Substitutions in a minibinder against a Verrucomicrobiota ligand-binding domain

The surface covered by the binder was made of three loops: one rich in proline, one carrying an exposed tyrosine and asparagine, and one running from an arginine through two hydrophobic residues to a serine and threonine. They belong to a soluble ligand binding domain-containing protein from Verrucomicrobiota, and the sequence used may be just one domain of it. All structures here were predicted, and every effect on binding is a model's judgment of the interface rather than a measurement.

Target sequence: MNRLLNMLNGKLWGVAFASAIILLTGCFTGSGKGGGYNVGEEIAPPLGLSVGEKVTIRFAGIPTPPPPHEERVRDDGTIHPPYLNKPVTAEGLTPPQLQGKLQEAYVPRIFSTLSITVITEDRLFTINGEVIRSGRYPYVGETTAVEAISQAGGLTDFAKKRKISVIRGNGSQITFDYEKARRDSQFDPPIYPKDIIDVPRRLY

Starting binder, 80 residues: SNYIFYIKPVDGQILIKVDLDKKTAYVYTYGRDYEYDAIEDIVNYLLKDNGLPLDVEIKIIKIEDEEEFMRILEEAYAAQ

A model of the two together, with the target as the first chain:
């Protein structure tokens, strides 16, 4: 969990050693450092849920499941799911972690079995164009453009591979070369929630 | 006023009859043993979700016979 930008500048803050620092570089400072792709300023989203983020909880596996529960994470970091009289901490948990916590709160105490799915509409990205399965995809953690296209079944035979667009949620746009990205991760941009990967059709 | 809630889990059934005049929630269970705190959580959620008073006494009535439970269920809805 990353609470604080870890600045390794030799101050009293040197106790936070480690490889975790490498994994915590979720914010890349400005300058167009995309390696082999055109970049704007890129900021990785926090992995855990934030205050105000909308979550949807779907229930299944029983004859009369509660209806889907939609709620924004409250200012105190909690949500109030059905049949639980006490709030559940959601802030700082990833959607899978929250799903596990909800499972423990309901099963076996309230239901002997229950399937729980946590959905975050703000944590989806879209893959359009010349891919096998276009549509919306869940952001479940660090994902690259090549990995995202693989989830969509790969490119069609008609895809224009050399100029695939990634449109960020803030409207900025980057492009990359799929064949180069497959061979060298420096050409493979990260994918974030609300991104749109647009795979155009080649002319010939 | 009386309010009826019916919940059917896989391995049991729960019928909740809230009598506001008596300030009591009568909770009939069949098929599974439920802990009091689990029943209390369900009842308090349902009261809160429906804008009802939370100061009710909860009485859990375990029904061992399915035919008896179904009769109680039918009578509860017939009284609506």
């Amino acid at each position: 969990m990353n609470r604080l930008l870890n600045m390794l500048n030799g101050k009293l803050w040197g106790v936070a050693f480690a490889s975790a620092i490498i994994l915590l570089t979720g914010c890349f400072t400005g300058s167009g450092k995309g390696g082999g792709y055109n970049v704007g300023e890129e900021i990785a989203p926090p992995l855990g849920l934030s205050v105000g983020e909308k979550v949807t909880i779907r229930f299944a596996g029983i004859p009369t499941p509660p209806p889907p529960h939609e709620e924004r994470v409250r200012d105190d970091g909690t949500i109030h799911p059905p049949y639980l009289n006490k709030p559940v901490t959601a802030e700082g948990l990833t959607p899978p972690q929250l799903q596990g916590k909800l499972q423990e709160a309901y099963v076996p105490r309230i239901f002997s079995t229950l399937s729980i799915t946590v959905i975050t509409e703000d944590r989806l990205f879209t893959i359009n164009g010349e891919v096998i399965r276009s549509g919306r995809y869940p952001y479940v953690g660090e994902t690259t453009a090549v990995e995202a296209i693989s989830q969509a079944g790969g490119l069609t035979d008609f895809a224009k591979k050399r100029k695939i667009s990634v449109i960020r949620g803030n409207g900025s746009q980057i492009t990359f070369d799929y064949e180069k990205a497959r061979r060298d991760s420096q050409f493979d941009p990260p994918i974030y929630p609300k991104d749109i990967i647009d795979v155009p059709r080649r002319l010939y | 006023s009386n309010y009826i809630f019916y919940i059917k889990p896989v391995d049991g059934q729960i019928l909740i009859k809230v009598d506001l005049d008596k300030k009591t929630a009568y909770v009939y269970t069949y098929g599974r043993d439920y802990e009091y705190d689990a029943i209390e959580d369900i009842v308090n959620y349902l009261l809160k979700d429906n804008g009802l008073p939370l100061d009710v006494e909860i009485k859990i009535i375990k029904i061992e016979d399915e035919e008896e439970f179904m009769r109680i269920l039918e009578e509860a809805y017939a009284a609506q």

The binder's first strand lay against target P63, T64 and Y83, and the following loop reached I62, F111 and S112. From another loop, binder R32 hydrogen-bonded to the backbone of target P108 and I110. The first helix covered target P82, Y83, N85, R109 and I110. Each mutant was compared with the parent sequence, meaning the best design up to that point.

The first mutant combined P9I in the loop with D41T in the helix, and predicted affinity decreased. Binder P9 had rested on target F111, while D41 had touched N85 and formed a salt bridge with R109. Threonine cannot supply that charge, but the mutant could not be placed reliably, so the cause remained uncertain.

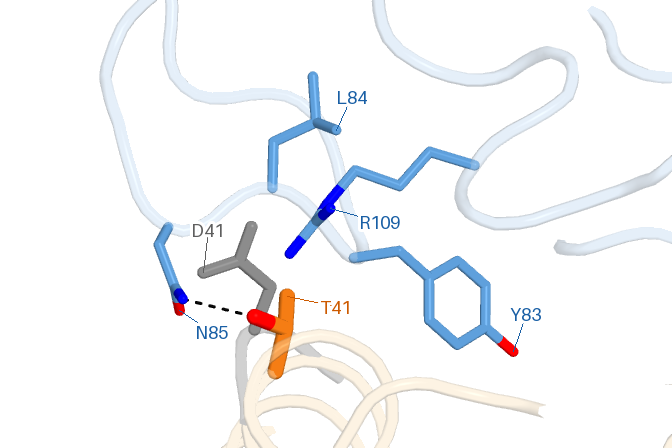
D41T is shown near target Y83, N85 and R109, with the old side chain gray, the new one orange and target residues blue. In every panel, a dashed line is a polar contact in that particular model; the discussion ignores those that don't recur across predictions.

With P9D and L46W, predicted affinity increased greatly. Binder D9 kept the proline's contact with target F111 and added a hydrogen bond to the S112 backbone, which proline cannot make with its side chain. In the helix, L46 had only grazed target Y83, and W46 found no lasting contact. Binder F5 also met Y83 as I42 left it. The loop substitution looked the likelier contributor, though it was not tested alone. Both were carried into the new parent sequence.

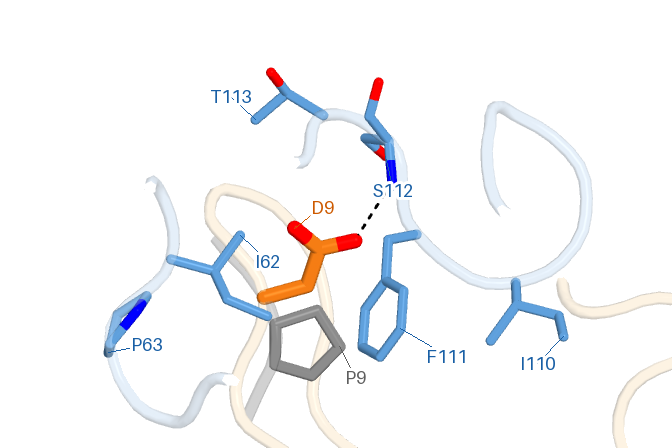
P9D is shown beside target I110, F111 and S112.

The pair D41N and N44A underperformed in silico. Both new helix residues touched target N85, but neutral N41 lost the salt bridge to R109. Binder D37 took over that pairing, so lost charge may not be the whole explanation. Binder K8 also stopped packing against target T64.

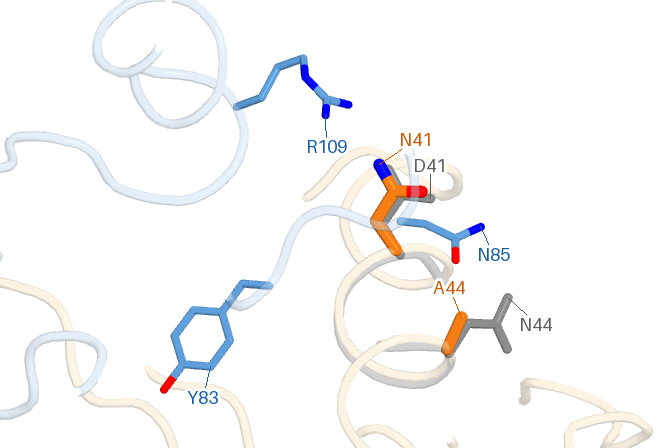
D41N and N44A are shown with target Y83, N85 and R109.

N44S with Y45W was expected to help, and this mutant became the parent sequence. Binder S44 settled against target N85, which the asparagine had only brushed. W45 kept the tyrosine's contacts with target P82 and Y83 and reached L84 as well. A broad indole plausibly suits this patch of proline and aromatic rings, although the serine may have contributed.

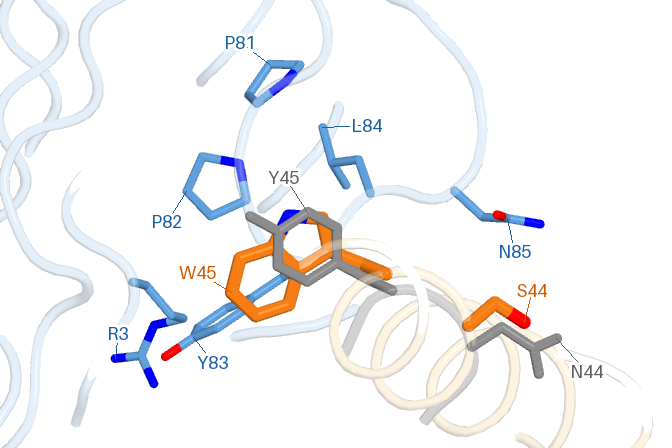
Y45W and N44S are shown against target P82, Y83, L84 and N85.

V10I together with the reversion W45Y was less likely to bind, by the model. The smaller ring gave up target L84, and binder S44 lost N85. In the loop, V10 had lain against target I62 and T113, whereas I10 touched S112 and T113. The result fitted a preference for tryptophan at 45 without proving it.

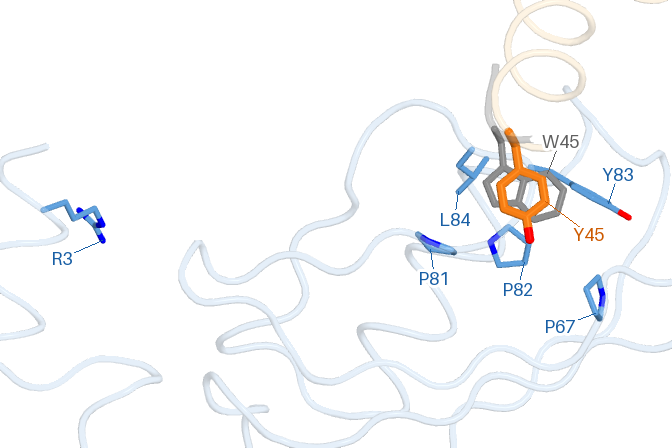
W45Y is shown near target P82, Y83 and L84.

Combining F5Y, K8M and W45Y decreased predicted affinity sharply, and the binder shifted on the target. Binder K8 had packed against target P63 and hydrogen-bonded to T64, including a bond between the two backbones; M8 lay against Y83 instead. Y5 lost the phenylalanine's contact with Y83, Y45 again missed L84, and binder I7 left both Y83 and F111. The strand had apparently slipped from its seat.

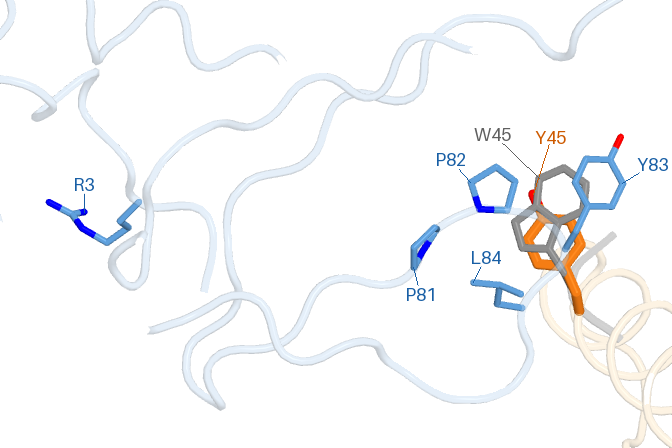
W45Y is shown with target P81, P82, Y83 and L84.

The mutant carrying D9V, D41Q and S44Y underperformed badly in silico. Binder V9 still touched target F111, but its hydrocarbon side chain offered nothing to the S112 backbone. Q41 and Y44 both stayed against N85, and the R109 salt bridge passed from position 41 to binder E35 and D37. The backbone pairing of K8 with target T64 also went, so the loop and strand may have loosened together.

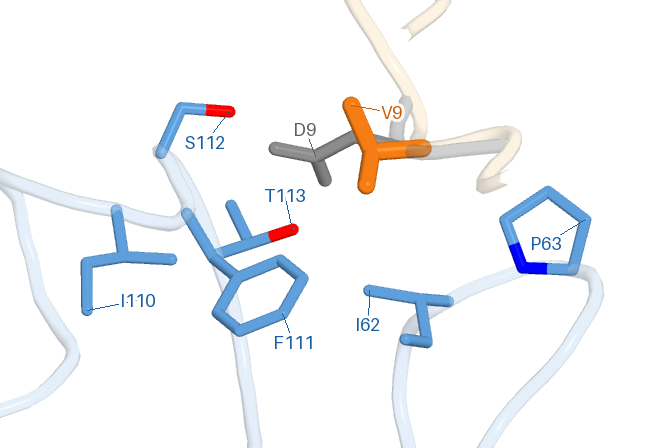
D9V is shown beside target I110, F111 and S112.

K8S with R32E was expected to hurt considerably. Binder S8 remained against target P63 and T64 but lost the backbone-to-backbone bond. R32 had hydrogen-bonded to the P108 backbone and to S112, whereas E32 made no persistent contact. A carboxylate cannot donate hydrogen bonds to backbone carbonyls as arginine does, which probably mattered here.

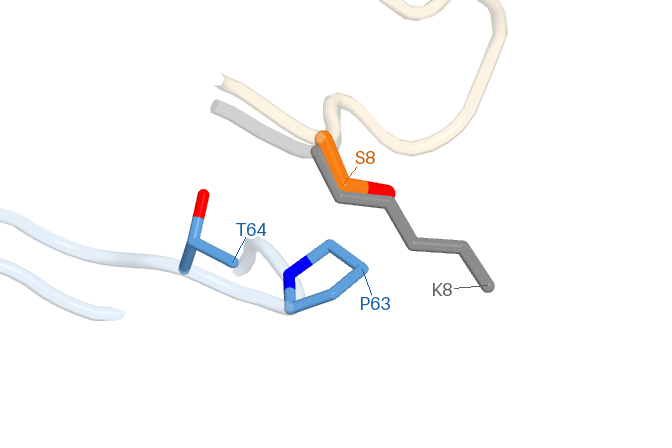
K8S is shown next to target P63 and T64.

D9S, D37A and A38P produced a large decrease in predicted affinity, leaving no trustworthy model of the complex. In the parent sequence, D9 had engaged target F111 and S112, A38 had rested on R109, and D37 had lain just within reach of it. Two acids were gone and a proline might have distorted the helix, but these effects could not be separated.

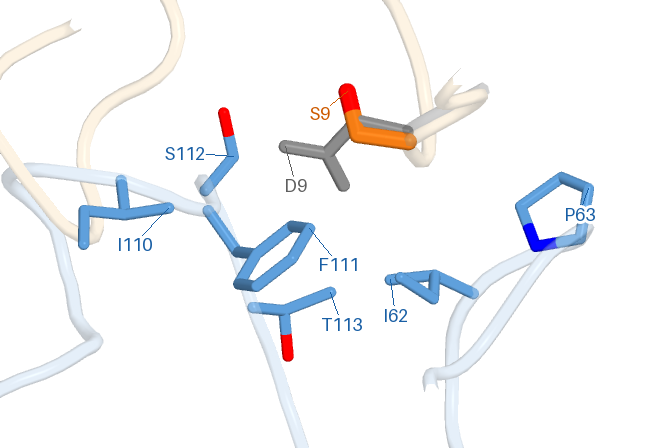
D9S is overlaid on the parent's pose near target F111 and S112.

The combination of V10I, D41G and S44N outperformed the parent sequence in silico and replaced it. Glycine gave up the R109 salt bridge, but its backbone hydrogen-bonded to target N85. Binder D37 now bonded to N85 and paired with R109, and E40 also bonded to N85, while K48 lost its bond there and I42 left I110. I10 touched the target more lightly than V10 had, as did N44 compared with S44. Removing the side chain at 41 may have let N85 nestle against the helix, although glycine was never tested alone.

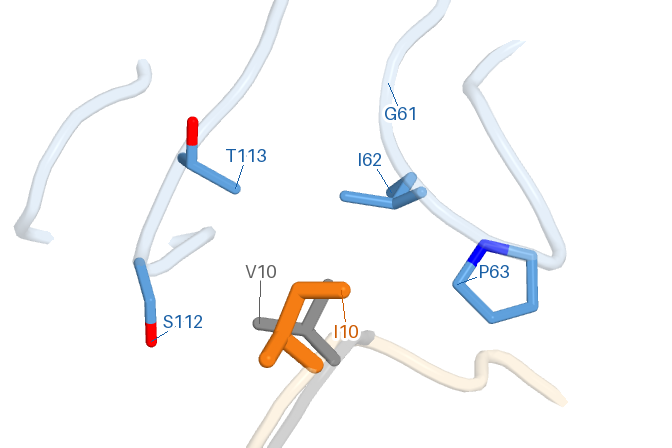
V10I is shown among target G61, I62, P63 and T113.

R32S with G41M was far less likely to bind, by the model, and gave no dependable pose. Serine is probably too short to reproduce the bonds from R32 to the target P108 and I110 backbone. Methionine may also have crowded N85 where it had met the glycine backbone.

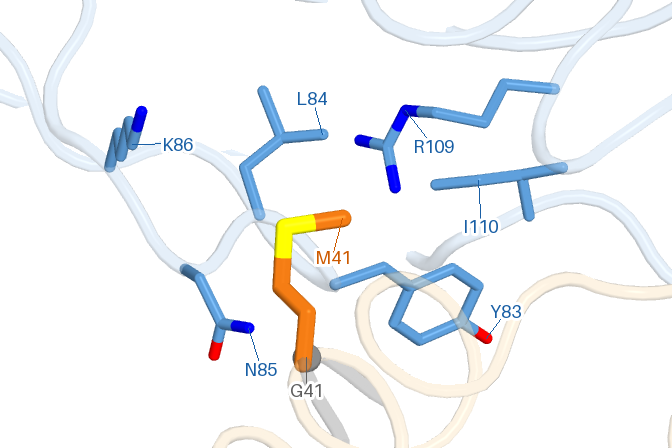
G41M is overlaid on the parent's pose near target N85 and R109.

D9E and R32K left predicted affinity essentially unchanged, and the parent sequence was kept. Binder E9 preserved the F111 contact and S112 backbone bond, and also touched target I62. K32 kept the bond to the I110 backbone and traded P108 for S112. Both positions seemed to tolerate a different shape when the charge was conserved.

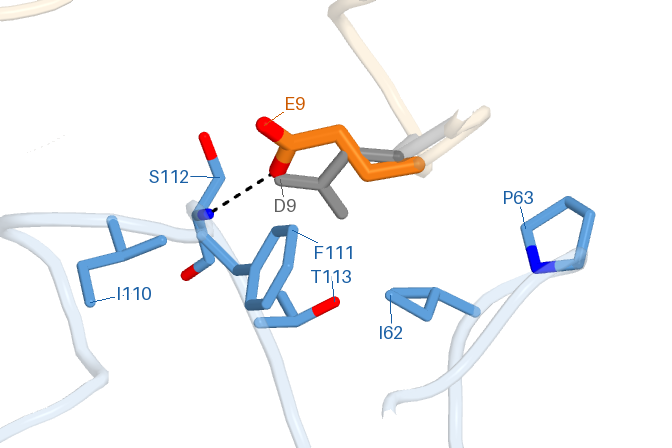
D9E is shown with target I62, F111 and S112.

Predicted affinity decreased steeply with F5Y, K8E and R32L, and the binder's position became uncertain. Leucine has no side-chain donor for the target P108 and I110 backbone. The other substitutions altered the strand residues that had faced Y83, P63 and T64, so any of the three could have contributed.

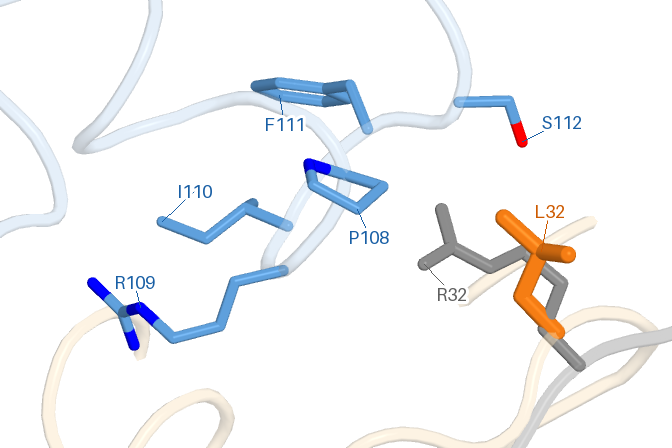
R32L is overlaid on the parent's pose near target P108, I110 and S112.

D9W, I10S and W45T together were expected to hurt a great deal. Binder W9 spread over target Y83, I110 and F111 but lost the S112 backbone bond, while F5 and I7 lost their aromatic partners. S10 only skimmed S112, away from the G61 to P63 stretch that I10 had brushed. T45 kept P82 and Y83 and gained a bond to the Y83 backbone, but lost P67, which W45 had reached. Bulk at position 9 may have displaced the strand.

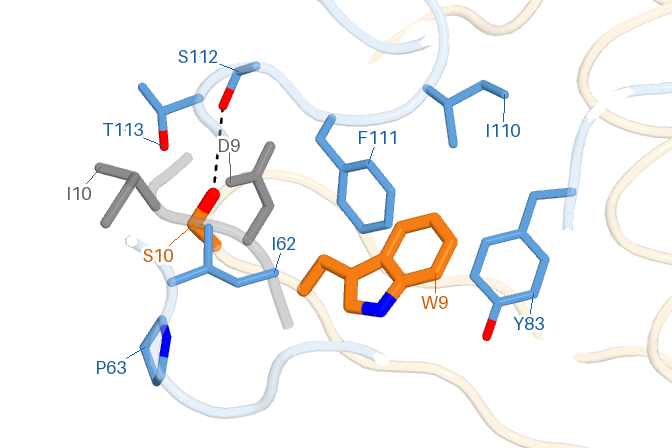
D9W and I10S are shown with target Y83, I110, F111 and S112.

K8A with R32I underperformed by a wide margin in silico. Binder A8 retained the lysine's P63 contact and its backbone bonds to T64. I32, however, lost both bonds to the target P108 and I110 backbone and hardly reached S112. That pointed toward position 32, though a role for the lysine side chain was not excluded.

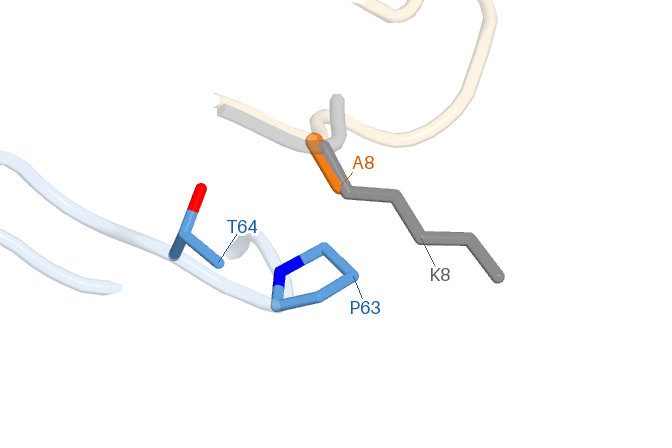
K8A is shown next to target P63 and T64.

With F5L and D37S, predicted affinity decreased. Binder L5 made only glancing contact with target Y83, where phenylalanine had packed. S37 lost the aspartate's bonds to N85 and its salt bridge with R109, and the bond from binder E40 to N85 went too. Either the lost ring or the lost polar network could have been responsible.

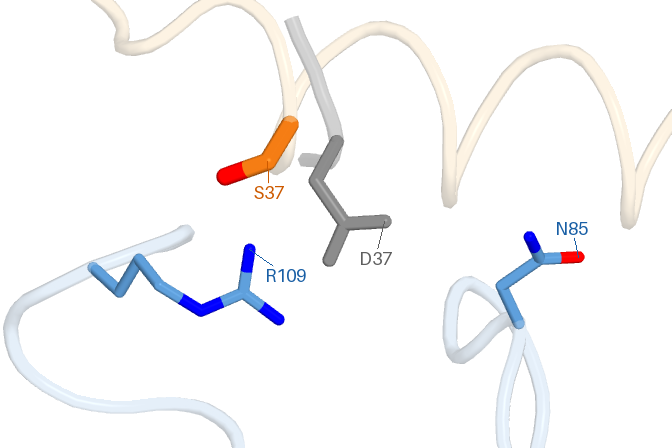
D37S is shown with target N85 and R109.

The best design was therefore the mutant that introduced V10I, D41G and S44N. It differed from the start by P9D, V10I, D41G, Y45W and L46W, position 44 having returned to asparagine. Its predicted affinity was far higher than the start's, and its interface was modelled with confidence.

Final binder: SNYIFYIKDIDGQILIKVDLDKKTAYVYTYGRDYEYDAIEGIVNWWLKDNGLPLDVEIKIIKIEDEEEFMRILEEAYAAQ

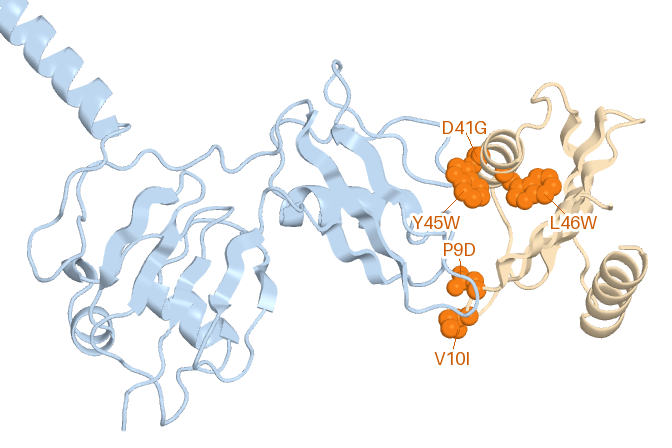
The final complex is shown with the target pale blue, the binder pale orange and side chains that differ from the start as orange spheres.

Since substitutions always came in groups, the preferences at single positions are inferences. The predictions favored a binder strand with F5 and I7 against target Y83, and with K8 paired to T64 through its backbone. They favored an acid at binder position 9 for the target S112 backbone, and arginine or lysine at 32 for the backbone around I110. On the helix, they favored tryptophan at 45 over target P82 and Y83, and glycine at 41 with D37 and E40 nearby to engage N85, D37 also pairing with R109. They argued against hydrophobic residues at 9, loss of the positive charge at 32, smaller side chains at 45, and bulk at 41 once N85 lay against the helix backbone.